The target is a phosphoesterase from the TACK group.

Target sequence: MQVLVIGDFHIPSRASMIPEPIMNVISNKKFDLVLCTGDLVDEKVLDMLGRFGPVKWVVGNMDYINGPKSVKVKLGDFDIGVYHGTGIYPRGDPKQLYSIAKRLNVDVLIHGHTHALSIQIFGEVLLLNPGSATGVWGGGPASLKPSFMILEVRNNELVVNGYELVGAELKRVTKKYTKTSIGIKEICIGIKEI

Starting minibinder sequence: SIHRDMIRELALDFLDEAKEFIDYYKDKGLSPKEIKKELRKLKRQFIKDARKDFPEEDIREIMRMAKKIAEESEDPYKKFLLAIL

Here is the predicted structure of the unmutated complex.
Amino acid sequence: MQVLVIGDFHIPSRASMIPEPIMNVISNKKFDLVLCTGDLVDEKVLDMLGRFGPVKWVVGNMDYINGPKSVKVKLGDFDIGVYHGTGIYPRGDPKQLYSIAKRLNVDVLIHGHTHALSIQIFGEVLLLNPGSATGVWGGGPASLKPSFMILEVRNNELVVNGYELVGAELKRVTKKYTKTSIGIKEICIGIKEI
Amino acid sequence: SIHRDMIRELALDFLDEAKEFIDYYKDKGLSPKEIKKELRKLKRQFIKDARKDFPEEDIREIMRMAKKIAEESEDPYKKFLLAIL
Repeated sequence: MQVLVIGDFHIPSRASMIPEPIMNVISNKKFDLVLCTGDLVDEKVLDMLGRFGPVKWVVGNMDYINGPKSVKVKLGDFDIGVYHGTGIYPRGDPKQLYSIAKRLNVDVLIHGHTHALSIQIFGEVLLLNPGSATGVWGGGPASLKPSFMILEVRNNELVVNGYELVGAELKRVTKKYTKTSIGIKEICIGIKEI
Repeated sequence: SIHRDMIRELALDFLDEAKEFIDYYKDKGLSPKEIKKELRKLKRQFIKDARKDFPEEDIREIMRMAKKIAEESEDPYKKFLLAIL
């Protein structure tokens, strides 16, 4: 199962389009699901995402159309929530995000709002942020690098591929996770002690 | 226009961040005077970060729009916001 995780577009208010290197990767794939973190802000962005697969999205703080504030899906053995991150200060605070993940009863919380790609375990929960698809500034510490994620889910295995556009080059980081009785654990990629 | 929509959106984004900042520091027990001092730092950081993407003219318009929106607001944060805008 392949899942696109993407958001914080701010189209057309802060950017006109997703950068071509990112669109080339996304357009050449079919996804079983698209999880969108919000801040579209034009609803035509949802139409565009629908070309890549079925879309589930959450409303961001800059969205004016009605939509859910959170969503929950089960993918393989993982319960996955999506929440934009509105009302959290400092932006991206993992303690407040953890509380939301517990309230939603999820193993993985996908969030946005920071405009910075991140992959972080906090307690027993995996926190994922795809950053900003357009790389625009979001009003705080941001990467300013266009970014997104592709998840690969196979039963109890979750592979997270984070992509950042640096100049003309898409750079990728890959991390693998499993769900245990005591929470999410990272699986080391490659065989290296320590 | 698209440009004016951008200006308004960034102004609202600043105001949203500032309101959550005020609530956070009230919860930490800071006085109104201390909160205003820290809020001025937030404004300076916002402007510094905005310069990475926007010309000075746009930044001035963003802050002017933020002030205009704050002046028209009836919300409980108005006094703090206007003190720094």

All structures and outcomes described here are computed predictions, and none comes from a measurement of binding.

Q: Binder E9, in the first helix, hydrogen-bonds to target H10 and S13, forms a salt bridge with R14 and rests against M62. What does the replacement E9W do?

A: It is expected to reduce affinity, so the starting design remains the parent sequence, on which the next variant is built. The model cannot place this variant on the target with confidence, which leaves the contacts of W9 unknown. A rigid, bulky ring is probably a poor substitute for a flexible, charged side chain at this largely polar spot.

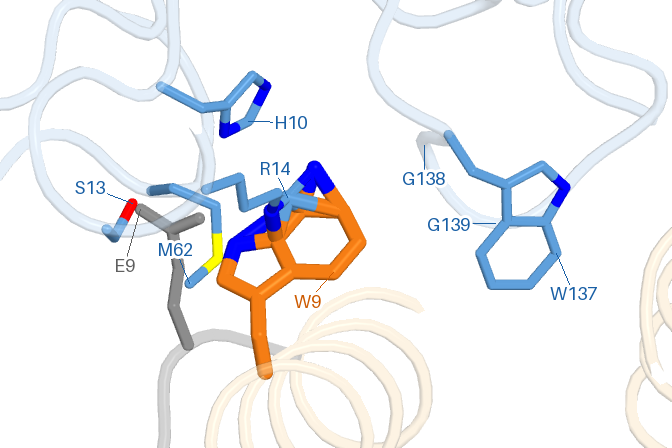
E9W is shown with the old side chain in gray, the new one in orange and target residues, including H10, S13, R14 and M62, in blue. Throughout, dashed lines are the polar contacts of just the one model drawn; the text counts only contacts that most of the models share.

Q: One turn along the helix, binder D13 forms salt bridges with target R14 and R91, hydrogen-bonds to N61 and touches M62. How does D13E compare?

A: This variant is expected to enhance affinity greatly, and it becomes the parent sequence. E13 keeps the same partners and also comes near the like-charged target D39, so the contacts alone do not explain the gain. The extra methylene may let the carboxylate meet the arginines with better geometry.

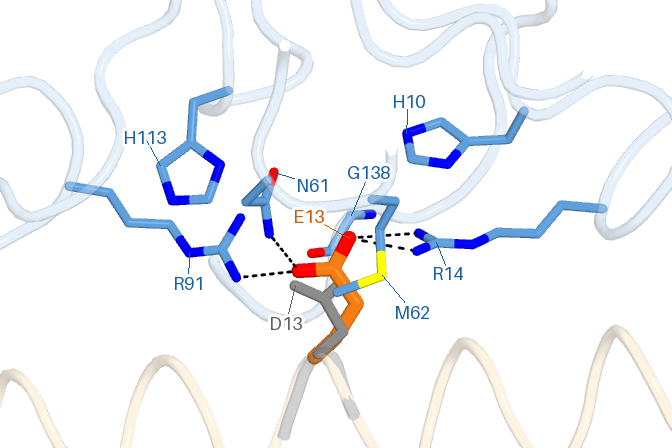
D13E is shown with target R14, N61, M62 and R91.

Q: Binder E13 now pairs with target R14 and R91 and contacts N61 and M62, with D39 nearby. What follows from E13W?

A: A large reduction in affinity is expected, and E13 stays. No reliable bound arrangement emerges for the variant. Tryptophan likely does harm both by removing the charge that complements the arginines and by crowding the space between them.

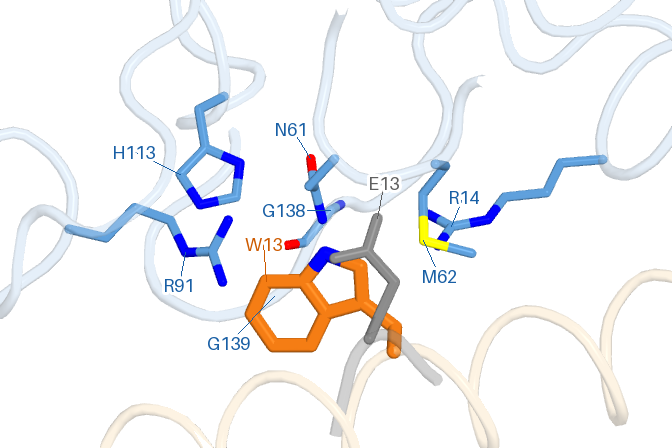
E13W appears among target R14, N61, M62, R91 and H113.

Q: Binder F21, farther along the first helix, lies against target Y89. What is the effect of F21A?

A: Affinity is expected to be strongly enhanced, and A21 joins E13 in the parent sequence. Alanine still touches target Y89, while binder Y25 gains contact with that ring and binder Y24 with target P90. A plausible reading is that the smaller side chain lets the target loop settle against the neighboring tyrosines.

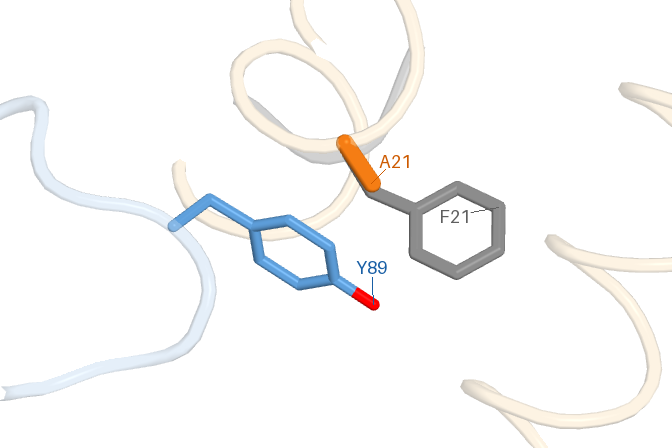
F21A is shown beside target Y89.

Q: With A21 in place, binder E13 still bridges target R14 and R91 and contacts N61 and M62. How does the reversal E13D fare in this setting?

A: The shorter acid is expected to reduce affinity, so the parent sequence keeps E13. D13 retains the salt bridge to target R14 and the hydrogen bond to N61 but loses R91 and M62. A new contact between binder L42 and target Y89 does not make up the difference. Since the charge is unchanged, reach seems to matter here.

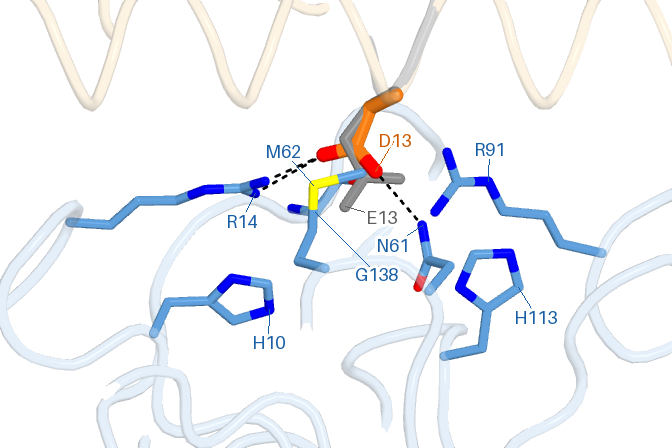
E13D is drawn with target R14, N61, M62 and R91.

Q: Binder L10, in the first helix, sits against target R14 and W137. What happens with L10Y?

A: Expected affinity is about the same, and L10 is retained. Tyrosine touches the same residues and adds a hydrogen bond to the backbone of target W137. That bond may only repay the cost of taking the hydroxyl out of water.

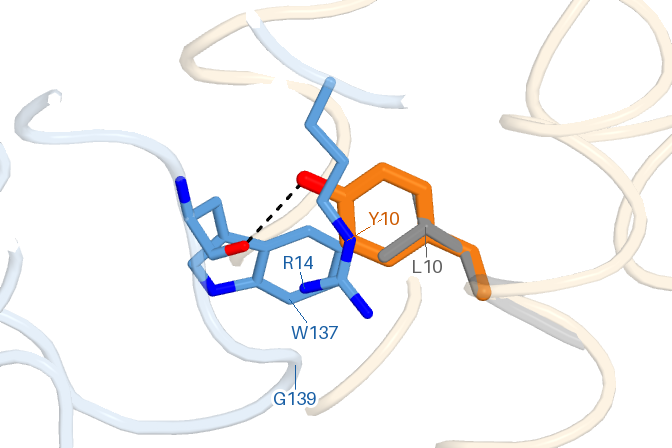
L10Y is shown with target R14, W137 and G139.

Q: In the second helix, binder D53 touches target L144. What does D53V change?

A: The replacement is expected to enhance affinity, and V53 is carried forward with E13 and A21. Valine contacts target W137 as well as L144, and elsewhere binder I2 now meets target S13. A nonpolar side chain probably suits this hydrophobic patch better than a carboxylate, which is costly to shield from water without a polar partner.

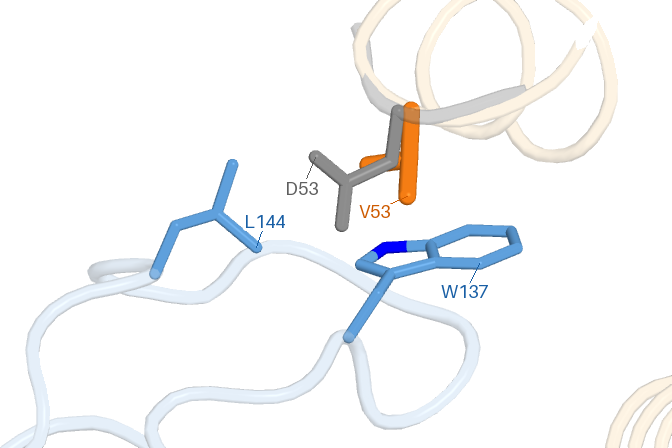
D53V appears next to target W137 and L144.

Q: In this parent sequence, binder E9 has a hydrogen bond to target S13, a salt bridge with R14 and a contact with M62. What comes of the charge reversal E9R?

A: Little change in affinity is expected, so E9 stays. R9 gives up target S13 and R14, lies instead along V41, M62 and Y64, and hydrogen-bonds to the M62 backbone. Binder M6 also takes over from I2 in touching target S13. The long arginine appears to find an alternative set of contacts worth about as much as the old one.

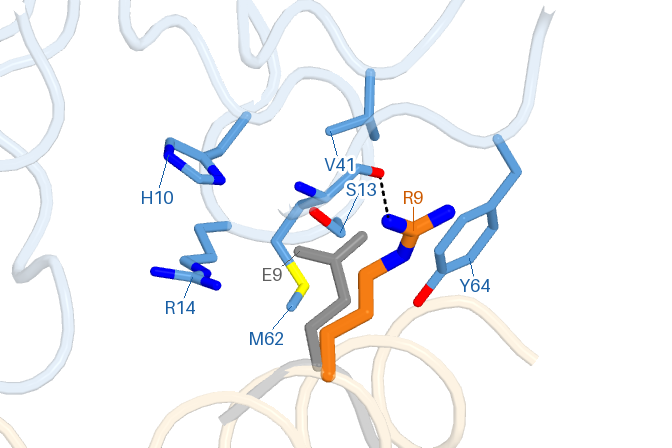
E9R is shown with target S13, R14, V41, M62 and Y64.

Q: The next variant, E9N, replaces the same binder glutamate, whose target partners are S13, R14 and M62. How does it compare?

A: Asparagine is expected to reduce affinity and is not adopted. N9 touches target S13 and hydrogen-bonds to R14, but the salt bridge and the M62 contact are gone. Binder I2 leaves target S13, and binder E13 gains contact with target G138 while fitting less closely against R14. Taken with the tryptophan and arginine variants, this suggests that position 9 prefers a long, flexible, charged side chain of either sign.

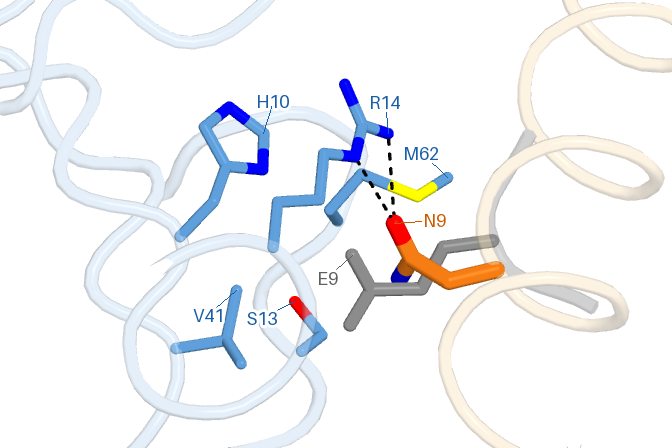
E9N is drawn with target H10, S13, R14 and M62.

Q: Binder E20, in the first helix, hydrogen-bonds to the backbone of target G87 and lies against G87 and Y89. What does E20N do?

A: It leaves predicted affinity essentially unchanged, and the parent sequence keeps E20. N20 still touches target G87 but lacks the hydrogen bond and the Y89 contact. Meanwhile binder D16 gains a hydrogen bond to target N61, and binder E9 settles against target S13. Either the lost contacts contribute little or the new ones offset them.

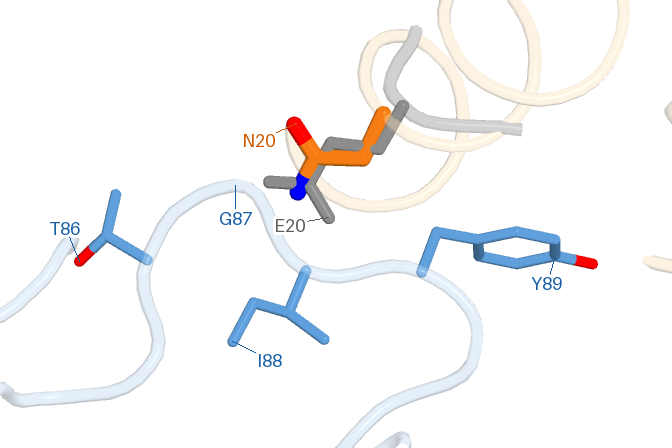
E20N is shown beside target T86, G87, I88 and Y89.

Q: Binder L10 still contacts target R14 and W137 now that V53 is present. How does L10Y fare in this parent sequence?

A: Again no appreciable change in affinity is expected, and leucine stays. Y10 keeps both neighbors and forms its hydrogen bond to the target W137 backbone, while binder E9 gains one to target H10. Additional hydrogen bonds need not improve an interface, perhaps because the same groups bond well to water when the proteins are apart.

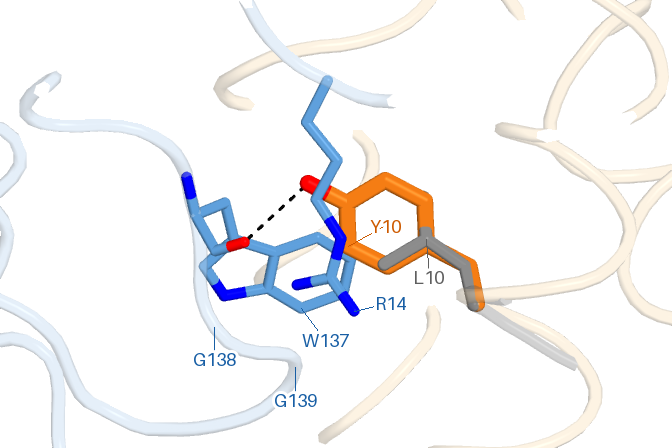
L10Y appears with target R14, W137, G138 and G139.

Q: Near the start of the first helix, binder I2 touches target S13. What is the result of I2N?

A: The variant is expected to bind about as well as the parent sequence, which keeps I2. N2 contacts target P12 instead of S13. This end of the helix probably contributes little, given that a polar side chain serves as well as a nonpolar one.

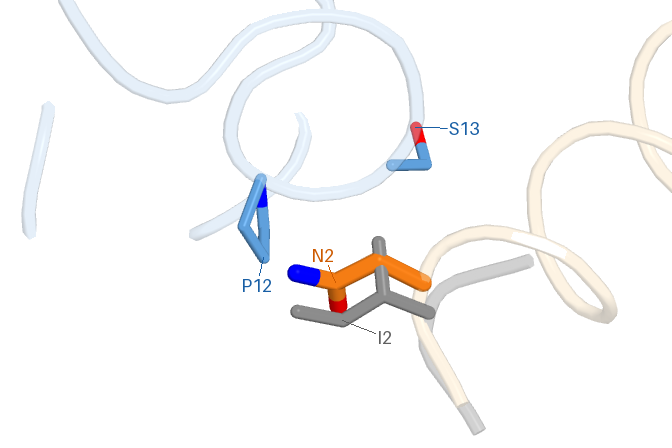
I2N is shown with target P12 and S13.

Q: Binder E13 lies close to the like-charged target D39 while pairing with R14 and R91 and contacting N61 and M62. What happens when E13Q removes its charge?

A: The change is expected to reduce affinity, so E13 is kept. Q13 hydrogen-bonds to target R14 and the backbone of G138, and binder E9 gains a hydrogen bond to target H10, but position 13 loses its salt bridges and its contacts with N61 and M62. Glutamine is nearly the size of glutamate, so attraction to the arginines likely outweighs any repulsion from D39. Together with the aspartate variant, this points to a need for both charge and length.

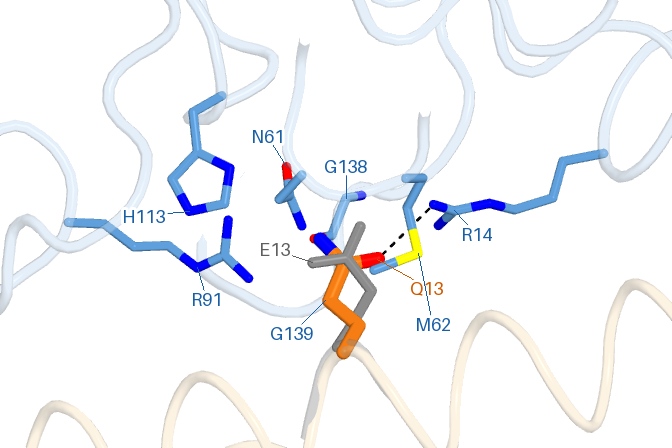
E13Q is drawn with target R14, N61, R91 and G138.

Q: Binder E20 reaches target Y89 and hydrogen-bonds to the G87 backbone. What does shortening it through E20D do?

A: Affinity is expected to hold roughly steady, and E20 remains. D20 touches only target G87, without the hydrogen bond, while binder E9 gains close contact with target S13. As with asparagine, the outcome suggests that this backbone hydrogen bond is dispensable.

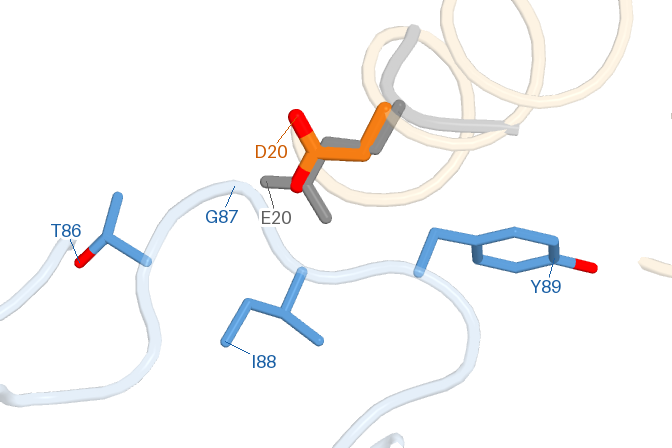
E20D appears beside target T86, G87, I88 and Y89.

Q: L10M puts an unbranched side chain where binder L10 meets target R14 and W137. How does this variant compare?

A: No real difference in affinity is predicted, and the parent sequence stands. Methionine contacts the same target residues. Leucine, tyrosine and methionine all seem to supply enough nonpolar surface for this spot.

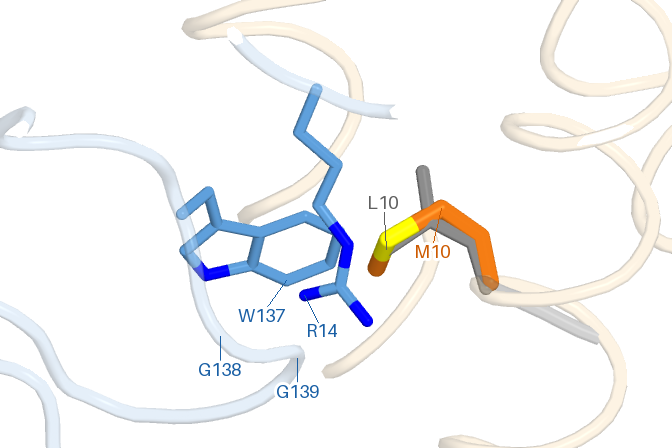
L10M is shown with target R14, W137, G138 and G139.

Q: Binder L12, in the first helix, rests on target M62. What is the effect of L12V?

A: Expected affinity is much the same, so L12 is retained. The smaller valine still reaches target M62, which may be all this position needs to do.

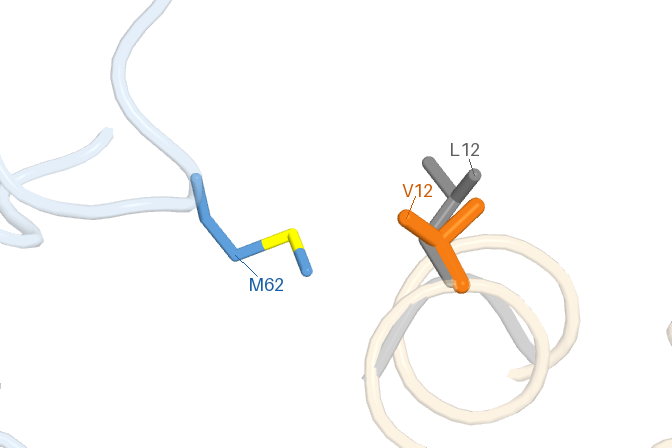
L12V is drawn next to target M62.

The best design overall carries D13E, F21A and D53V. Together these replacements are expected to enhance affinity greatly over the start, and the interface is modelled with confidence.

Final minibinder sequence: SIHRDMIRELALEFLDEAKEAIDYYKDKGLSPKEIKKELRKLKRQFIKDARKVFPEEDIREIMRMAKKIAEESEDPYKKFLLAIL

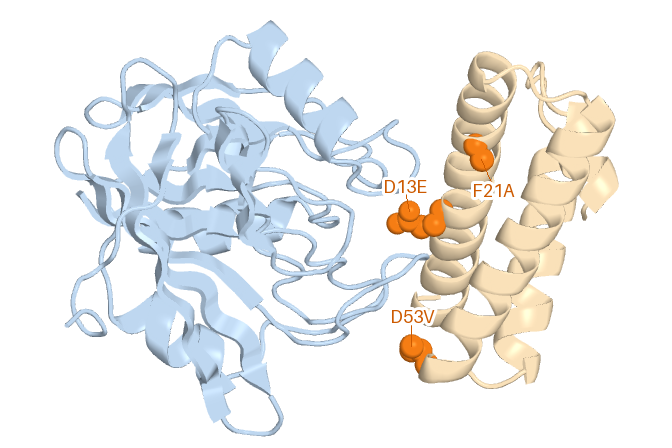
The whole final complex is shown with the target in pale blue, the binder in pale orange and the side chains from D13E, F21A and D53V as orange spheres.

Against this site, which is made mostly of loops, the predictions favor a binder whose first helix presents a charged center. The clearest preference is for glutamate at binder position 13, where it can reach both target R14 and R91 and hydrogen-bond to N61. Binder E17 also pairs with target R91, although no variant tests it. Position 9 does best with a long, charged side chain, either glutamate facing target S13 and R14 or arginine lying along V41, M62 and Y64.

Around that center, the predictions favor well-fitted nonpolar contacts. A small alanine at binder position 21 appears to let Y24 and Y25 close in on the target loop bearing Y89 and P90. In the second helix, valine at position 53 suits target W137 and L144, alongside the untested binder residues F46, D49, A50 and F54, which also meet W137. Binder positions 2, 10, 12 and 20 tolerate the replacements tried, with no clear gain from any. The choices the predictions disfavor are tryptophan or asparagine at position 9, a shorter, neutral or bulky side chain at 13, the large phenylalanine ring at 21, and aspartate against the hydrophobic patch at 53.